# Reshaping a nanobody surface against a DUF1883 domain-containing protein

The target is a DUF1883 domain-containing protein from *Enterobacter bugandensis*.

Target sequence: MDNVVAEKLFLKENDGVRVNSNDRCAIFLLNDFELNSFISALKRGMLTPVYQSTPVEVFSPSSEIWNVVICFQGAARKIRFNMERIESLD

Starting nanobody, numbered sequentially along the chain: QVQLQESGGGLVQPGGSLRLSCAASGSIFPIFTMGWYRQVPGKERELVATILFDGGTNFADSARGRFTISRGNAKNTVYLQMNNLKPEDTAVYYCWSRVLGPGQTQTWGQGTQVTVSS

The predicted pose of the binder on its target:
Amino acid sequence: MDNVVAEKLFLKENDGVRVNSNDRCAIFLLNDFELNSFISALKRGMLTPVYQSTPVEVFSPSSEIWNVVICFQGAARKIRFNMERIESLD
Amino acid sequence: QVQLQESGGGLVQPGGSLRLSCAASGSIFPIFTMGWYRQVPGKERELVATILFDGGTNFADSARGRFTISRGNAKNTVYLQMNNLKPEDTAVYYCWSRVLGPGQTQTWGQGTQVTVSS
């Protein structure tokens, strides 16, 4: 799957990730259990992410290692992106 | 727009059972994951159980074998059956959902207190 990238990242509760890109994307924080089902659904065409213009942000519900999954629409000829950590300050 | 309403918390003796319910409303997109987290004062929120749109389930080690999770047929409702409850299960339990829509939103309930005490 050329339009999907995944990276494991530890995120504290309420910390987040921001993605900037030249392509529209969707971001998911998925544990390993969710990741397998998610990838399977994508491969089978049972699931189509709803893409948004960047910046796109997601916030962690708990302190754990997450799979940060970025799904790109694929409209750009060459996808360029960066991923920034967001620290939550109460 | 998604709103989560929990119910079913309360006070129970060790060894007892409770069933938590959570109903989601306001979503026009499929809810990919529903589940439960819990939080003890002074500690971070931790996963208890999740259930996927296809029925697959996952449990924290502390819950495995004692808790079951199920999802209402065609409904945006999740249930957590908690059996053989222990004092260390005392916490505020939060319903949680992830929607595969614009913004990739996740939503929290307001929490329901579960207290396991003699």

Every structure and every change in binding described here is a computed estimate that still needs testing by experiment.

## L52R/Q106I

This variant carries two mutations. L52, in CDR2, packs against the target's F33 and E34. Q106, in CDR3, lies against the target's P61 and hydrogen-bonds to the backbone of F59. L52R replaces a greasy side chain with a long, positively charged one, while Q106I replaces a polar side chain with a purely hydrophobic one.

Predicted affinity falls, and the starting design remains the current lead. The model does not settle on a reliable placement for this variant, so its new contacts cannot be read. Arginine may sit poorly beside F33, and isoleucine cannot make glutamine's side-chain hydrogen bond, but the pair does not show which change matters more.

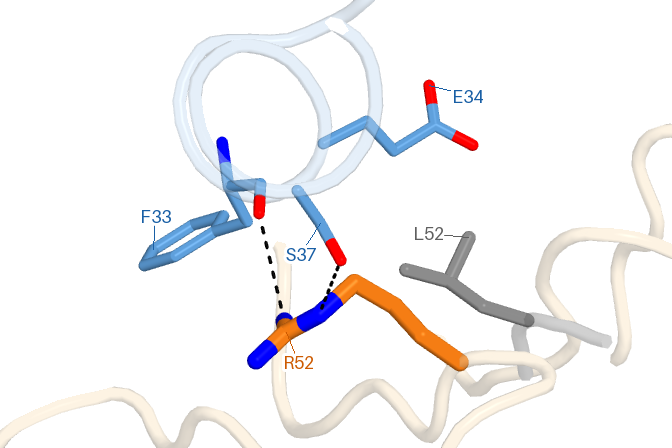
Close-up of L52R, with the old side chain in gray, the new one in orange and the target's F33, E34 and S37 in blue. Here and below, any dashes link polar atoms that lie close in one sampled model; the text counts only contacts that most of the models share.

## F32K

F32 sits in CDR1, where its aromatic ring packs on the target's F38. The mutation puts a flexible, positively charged lysine in its place.

Predicted affinity falls, and F32 stays. Here too the modelled arrangement is too uncertain to assign contacts to the new side chain. A likely reason for the drop is that lysine gives up an aromatic, hydrophobic surface facing another aromatic residue, and puts a charge there instead.

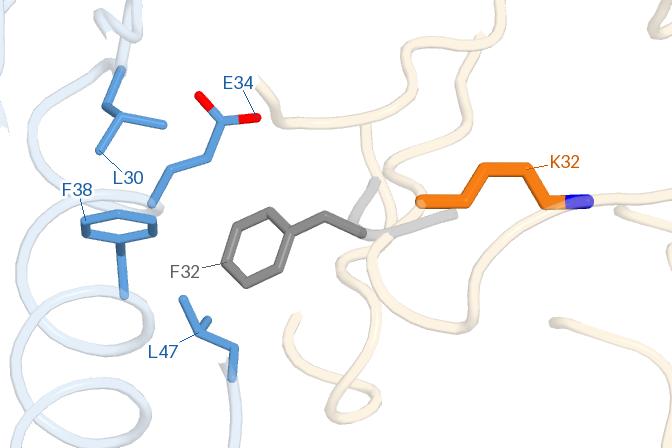
Close-up of F32K, with the target's L30, E34, F38 and L47.

## G103P

G103 is a CDR3 residue at the fringe of the interface, coming only marginally close to the target's Q52. Glycine is the most flexible residue in a protein backbone and proline the most restricted, so this mutation changes the loop more than it changes the surface.

Predicted affinity rises sharply, and P103 is carried forward in the new current lead. The contacts do not explain the gain: P103 has no lasting contact with the target, and R98 loses its hydrogen bond to the backbone of L29. Nearby, Q104 moves its packing from the target's F28 to V58. One possibility is that proline's rigidity helps hold CDR3 in a favorable shape.

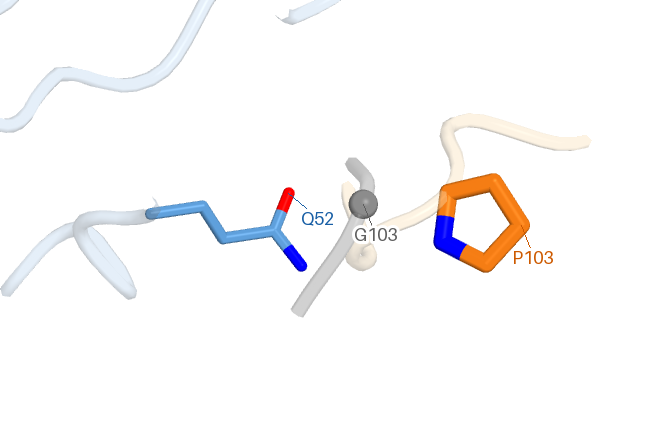
Close-up of G103P, with the target's Q52.

## F32M/L100I

Two hydrophobic residues change together. In the current lead, F32 of CDR1 packs on the target's E34 and F38, and L100 of CDR3 packs on F28 and F38. F32M swaps an aromatic ring for a flexible chain. L100I keeps the same atoms but branches them differently.

Predicted affinity falls sharply, so both original residues are kept. The variant has no dependable modelled placement from which to read contacts. Both mutations keep the surface hydrophobic, which suggests that shape matters here as well as greasiness, though the pair cannot say at which position.

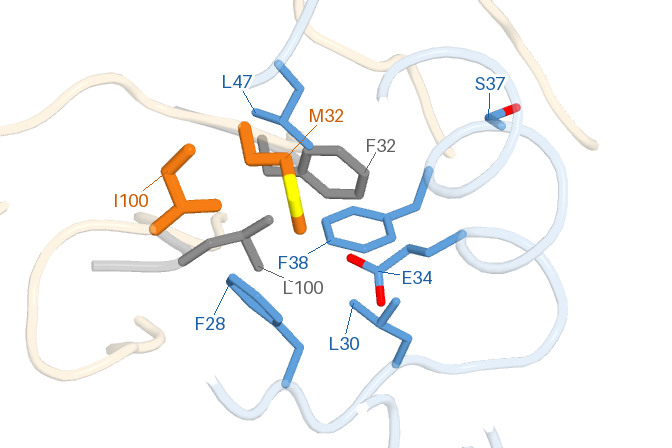
Close-up of F32M/L100I, with the target's F28, L30, E34, S37, F38 and L47.

## F53L

F53, in CDR2, packs on the target's A41. The mutation replaces its ring with a smaller, non-aromatic leucine.

Predicted affinity falls, and F53 is retained. L53 packs on M46 instead of A41. D54 gains contacts with S37 and S40, yet R98 loses its packing on W66 and Q106 its packing on P61. The smaller side chain may fill this spot less well, with the CDR3 losses adding to the cost.

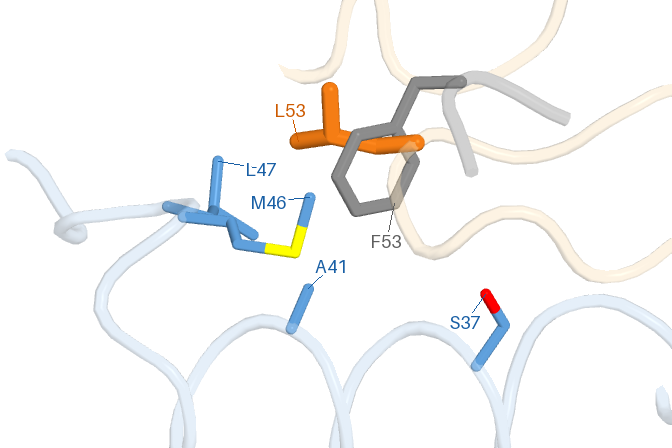
Close-up of F53L, with the target's S37, A41, M46 and L47.

## N58D

N58 lies in CDR2 and packs on the target's F33. Aspartate is nearly the same size as asparagine but carries a negative charge.

Predicted affinity is essentially unchanged, so N58 stays in the current lead. D58 still packs on F33, and T33 of the binder gains packing on the target's E34. The similar size of the two side chains probably explains why the contact survives; the added charge has no clear effect.

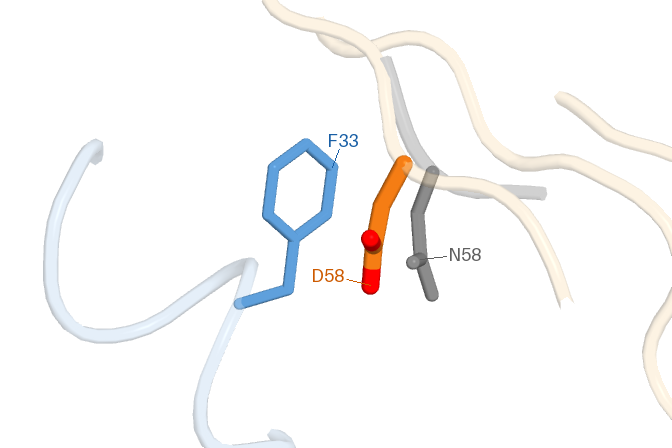
Close-up of N58D, with the target's F33.

## L52T

Position 52 of CDR2 changes again, this time alone. In the current lead, L52 packs on the target's F33, E34 and S37. Threonine is smaller and brings a hydroxyl group.

Predicted affinity rises, and T52 joins P103 in the new current lead. T52 gives up its packing on F33 and E34 but keeps S37, adding a hydrogen bond to it. Around it, the binder's T33 packs on E34, its framework L47 on F33, and its F53 on M46. A small polar side chain plausibly suits the polar S37 better than leucine does.

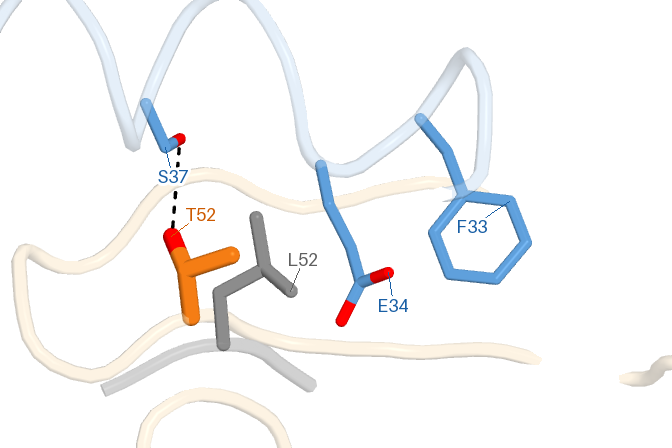
Close-up of L52T, with the target's F33, E34 and S37.

## F29Y

F29, in CDR1, only grazes the target's V50. Tyrosine keeps the aromatic ring and adds a hydroxyl group.

Predicted affinity holds steady, and F29 remains. Y29 makes the same slight contact with V50. Three binder residues, L47, T50 and W96, lose packing on the target's F33, without a visible penalty overall. A side chain this marginal to the interface probably has little influence on binding.

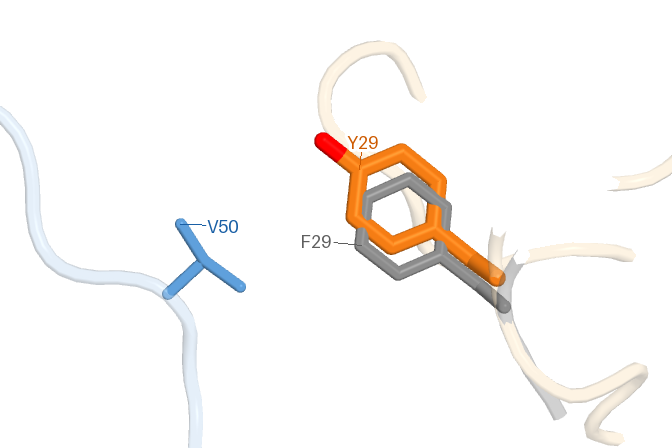
Close-up of F29Y, with the target's V50.

## Q106R

Q106 returns, now as a single change. In the current lead this CDR3 residue packs on the target's P61. Arginine is longer and positively charged.

Predicted affinity falls sharply, and Q106 is kept. R106 trades the P61 packing for a hydrogen bond to S62. R98 and Q104 also gain hydrogen bonds to the target's backbone, at L29 and I27, while T50 and W96 lose packing on F33 and L100 loses packing on the target's L47. Counting hydrogen bonds would have misled here. The larger, charged side chain may simply be a poor fit beside P61.

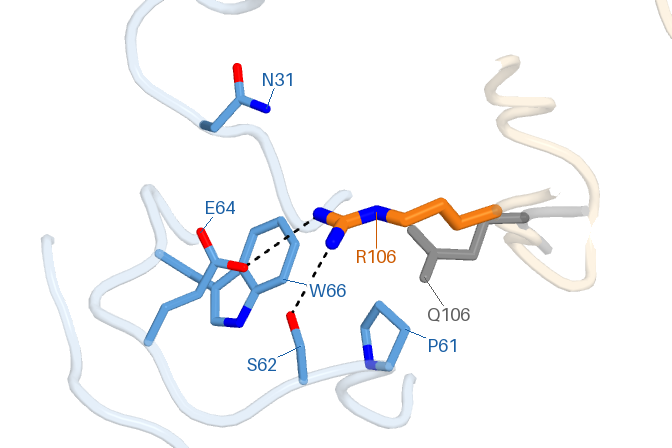
Close-up of Q106R, with the target's N31, P61, S62, E64 and W66.

## L100F

L100 of CDR3 packs among three hydrophobic target residues, F28, F38 and L47. Phenylalanine stays hydrophobic but is bulkier and aromatic.

Predicted affinity falls, leaving L100 in place. F100 still packs on F28 and F38, but exchanges L47 for L30. Elsewhere, F32 loses its packing on E34 and P102 its packing on Q52, although R98 gains a hydrogen bond to the backbone of L29. The extra bulk is probably hard to accommodate without disturbing the neighbors.

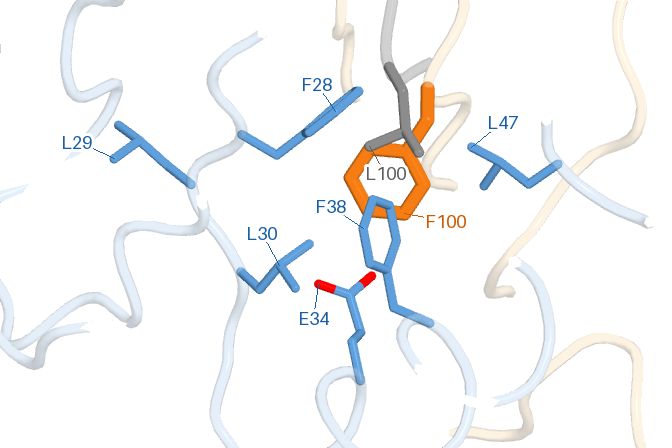
Close-up of L100F, with the target's F28, L29, L30, E34, F38 and L47.

## R98K

R98, in CDR3, forms a salt bridge with the target's E34, packs on it, and hydrogen-bonds to N31. Lysine keeps the positive charge on a different head group.

Predicted affinity stays about level, and R98 is retained. K98 preserves both the salt bridge and the packing on E34, while its hydrogen bond shifts from N31 to the backbone of L29. Keeping the positive charge opposite E34 likely accounts for the tolerance.

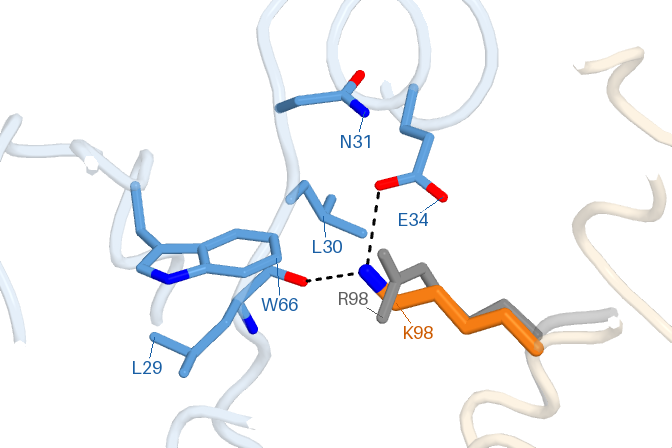
Close-up of R98K, with the target's L29, L30, N31, E34 and W66.

## T33L/N58G

Two mutations act together. T33, in CDR1, hydrogen-bonds to the target's E34 and packs on it. N58, in CDR2, packs on F33. T33L removes a hydroxyl group, and N58G removes the side chain altogether.

Predicted affinity falls sharply, and neither mutation is carried forward. L33 still packs on E34 but has no hydrogen bond there, and G58 has no lasting contact with the target. W96 also loses F33, and L100 loses the target's L47. Lost polarity at 33 and lost surface at 58 could each contribute; this variant cannot separate them.

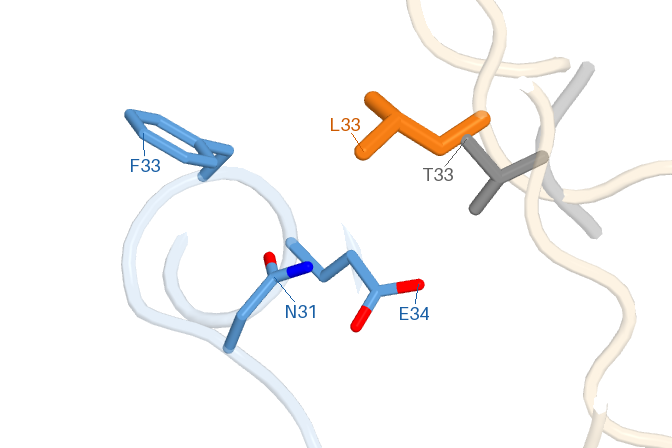
Close-up of T33L, with the target's N31, F33 and E34.

## T33E

T33 is now changed alone, from the same starting contacts: a hydrogen bond to the target's E34 and packing against it. Glutamate places a negative charge near one that is already there.

Predicted affinity barely moves, and T33 stays. E33 packs on E34 despite the like charges, and T52 gains packing on F33. F32 loses its packing on S37. Like charges should repel, so the contacts do not explain this tolerance; they do warn against treating the T33 hydrogen bond as indispensable.

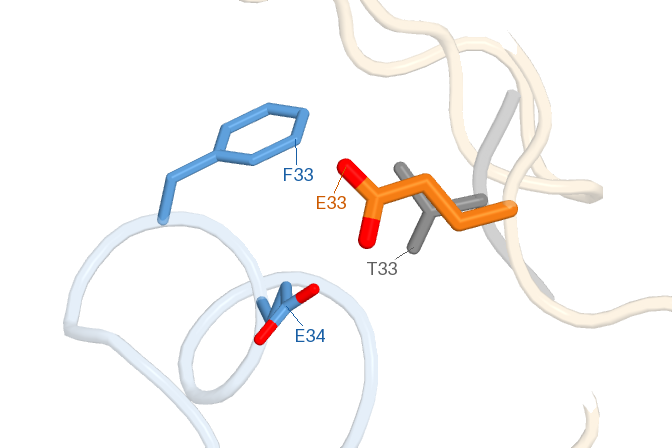
Close-up of T33E, with the target's F33 and E34.

## F53L/W96M

F53L returns, now alongside T52 and paired with a CDR3 mutation. F53 packs on the target's A41 and M46, and W96 packs on F33. Both mutations replace large aromatic side chains with smaller, flexible hydrophobic ones.

Predicted affinity rises, and L53 and M96 enter the new current lead with P103 and T52. Neither makes much direct contact: L53 just reaches M46, and M96 has no lasting contact. Meanwhile, F32 gains packing on the target's L47, T52 on F33, and D54 on S37. Less bulk may let these neighbors settle closer. F53L was unfavorable alone beside L52, so the gain may depend on W96M, on T52, or on both.

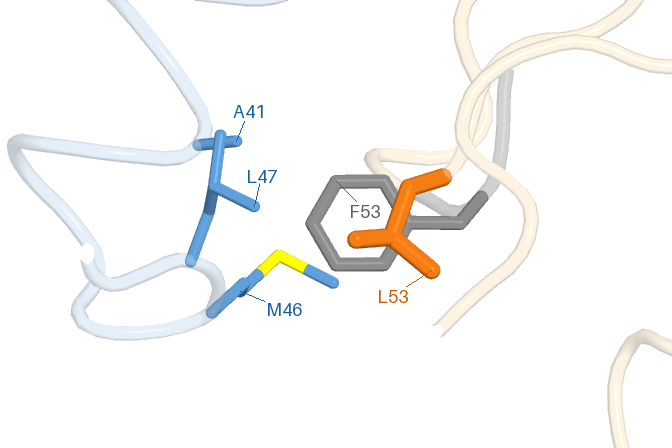
Close-up of F53L, with the target's A41, M46 and L47.

## L100V

L100, still in CDR3, packs on the target's F28 and F38. Valine is also hydrophobic, but shorter.

Predicted affinity falls sharply, and L100 remains. V100 touches the same two phenylalanines, so the contact list alone does not account for the size of the drop. The backbone of D54 also loses its hydrogen bond to R44. Valine may fill the space less completely, just as phenylalanine may overfill it.

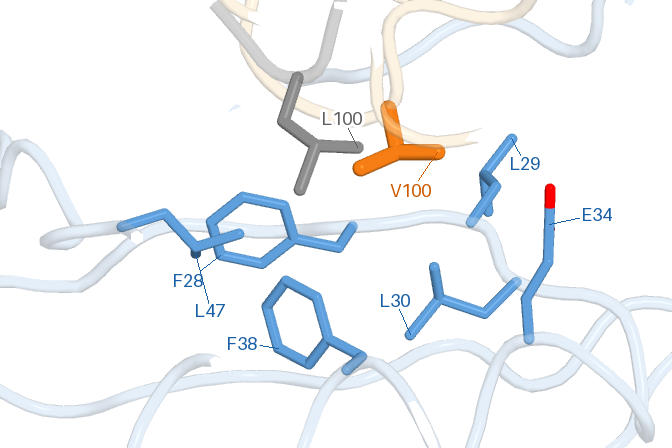
Close-up of L100V, with the target's F28, L29, L30, E34, F38 and L47.

## F29M

F29 of CDR1 still does no more than brush the target's V50. Methionine keeps the hydrophobic character but drops the ring.

Predicted affinity is about the same, and F29 is kept. M29 makes the same slight contact. As with tyrosine, the position's marginal role probably explains the indifference.

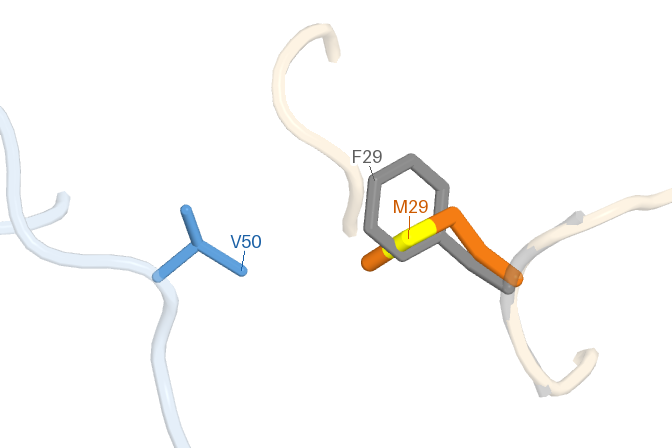
Close-up of F29M, with the target's V50.

## I28T/Q104G

The two mutations fall in different loops. I28, in CDR1, has no lasting contact with the target. Q104, in CDR3, hydrogen-bonds to the backbone of L29 and packs on L29 and V58. I28T introduces a polar group; Q104G strips away a side chain.

Predicted affinity falls sharply, so both original residues stay. T28 is as uninvolved as I28 was, whereas G104 loses all of the contacts listed for Q104. L100 gains packing on L30. Loss of the glutamine side chain is the more visible explanation, but an indirect effect of I28T cannot be excluded.

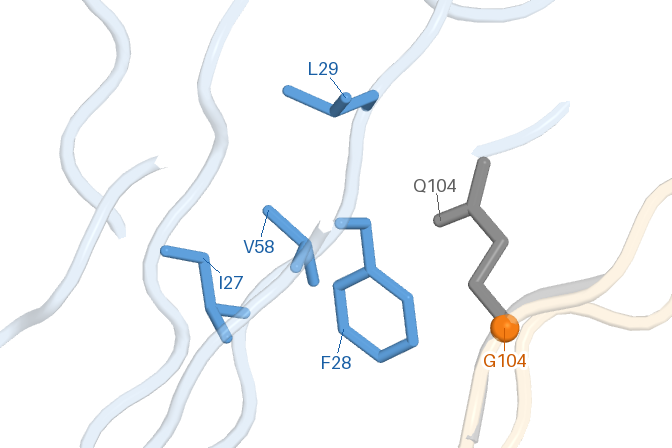
Close-up of Q104G, with the target's I27, F28, L29 and V58.

## The final design

The overall best design is the starting nanobody with L52T/F53L/W96M/G103P. Its predicted affinity is far higher than that of the start, and its interface is confidently modelled.

Final sequence: QVQLQESGGGLVQPGGSLRLSCAASGSIFPIFTMGWYRQVPGKERELVATITLDGGTNFADSARGRFTISRGNAKNTVYLQMNNLKPEDTAVYYCMSRVLGPPQTQTWGQGTQVTVSS

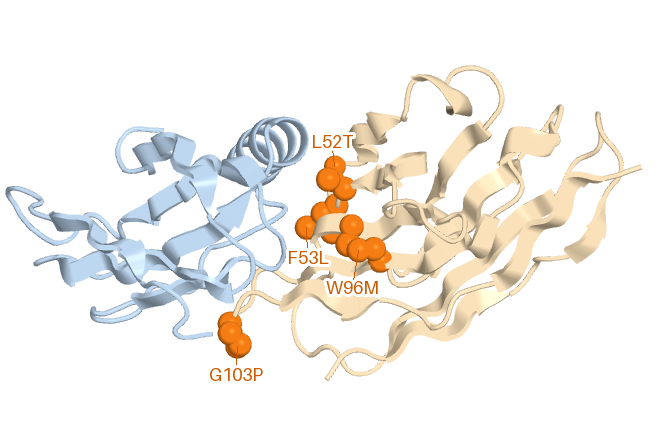
The whole final complex, with the target in pale blue, the binder in pale orange and the side chains that differ from the start as orange spheres.

## What this target wants from a binder

The predictions favor a hydrophobic core flanked by polar and charged contacts. At its center, L100 packs on the target's F28 and F38. Valine and phenylalanine each do worse there, so leucine's size appears to matter. Beside it, F32 reaches E34, S37, F38 and L47. An aromatic residue is favored over lysine; methionine is less certain, having been tried only together with L100I.

Around E34, the predictions favor a positive charge at position 98, where arginine and lysine perform alike. Position 33 accepts threonine or glutamate, while leucine remains unresolved because it came with N58G. Position 58 accepts asparagine or aspartate against F33; removing the side chain is a risk, though not an isolated one.

Near S37, a small polar residue at 52 is favored over leucine. D54 adds hydrogen bonds to S37 and S40, and its backbone bonds to R44, but no mutation tests it. At the other edge, a neutral glutamine at 106 suits P61 better than arginine does. Q104 is worth preserving for its contacts with L29 and V58, with the caution that its loss was tested only alongside I28T.

Direct contact is not everything. Proline at 103 is strongly favored without touching the target steadily, and the L53/M96 pair is favored despite making little contact itself. Position 29 seems free to vary. The main things to avoid are a charge in place of F32, a resized side chain at 100 and arginine at 106. A new hydrogen bond is no guarantee of stronger predicted binding.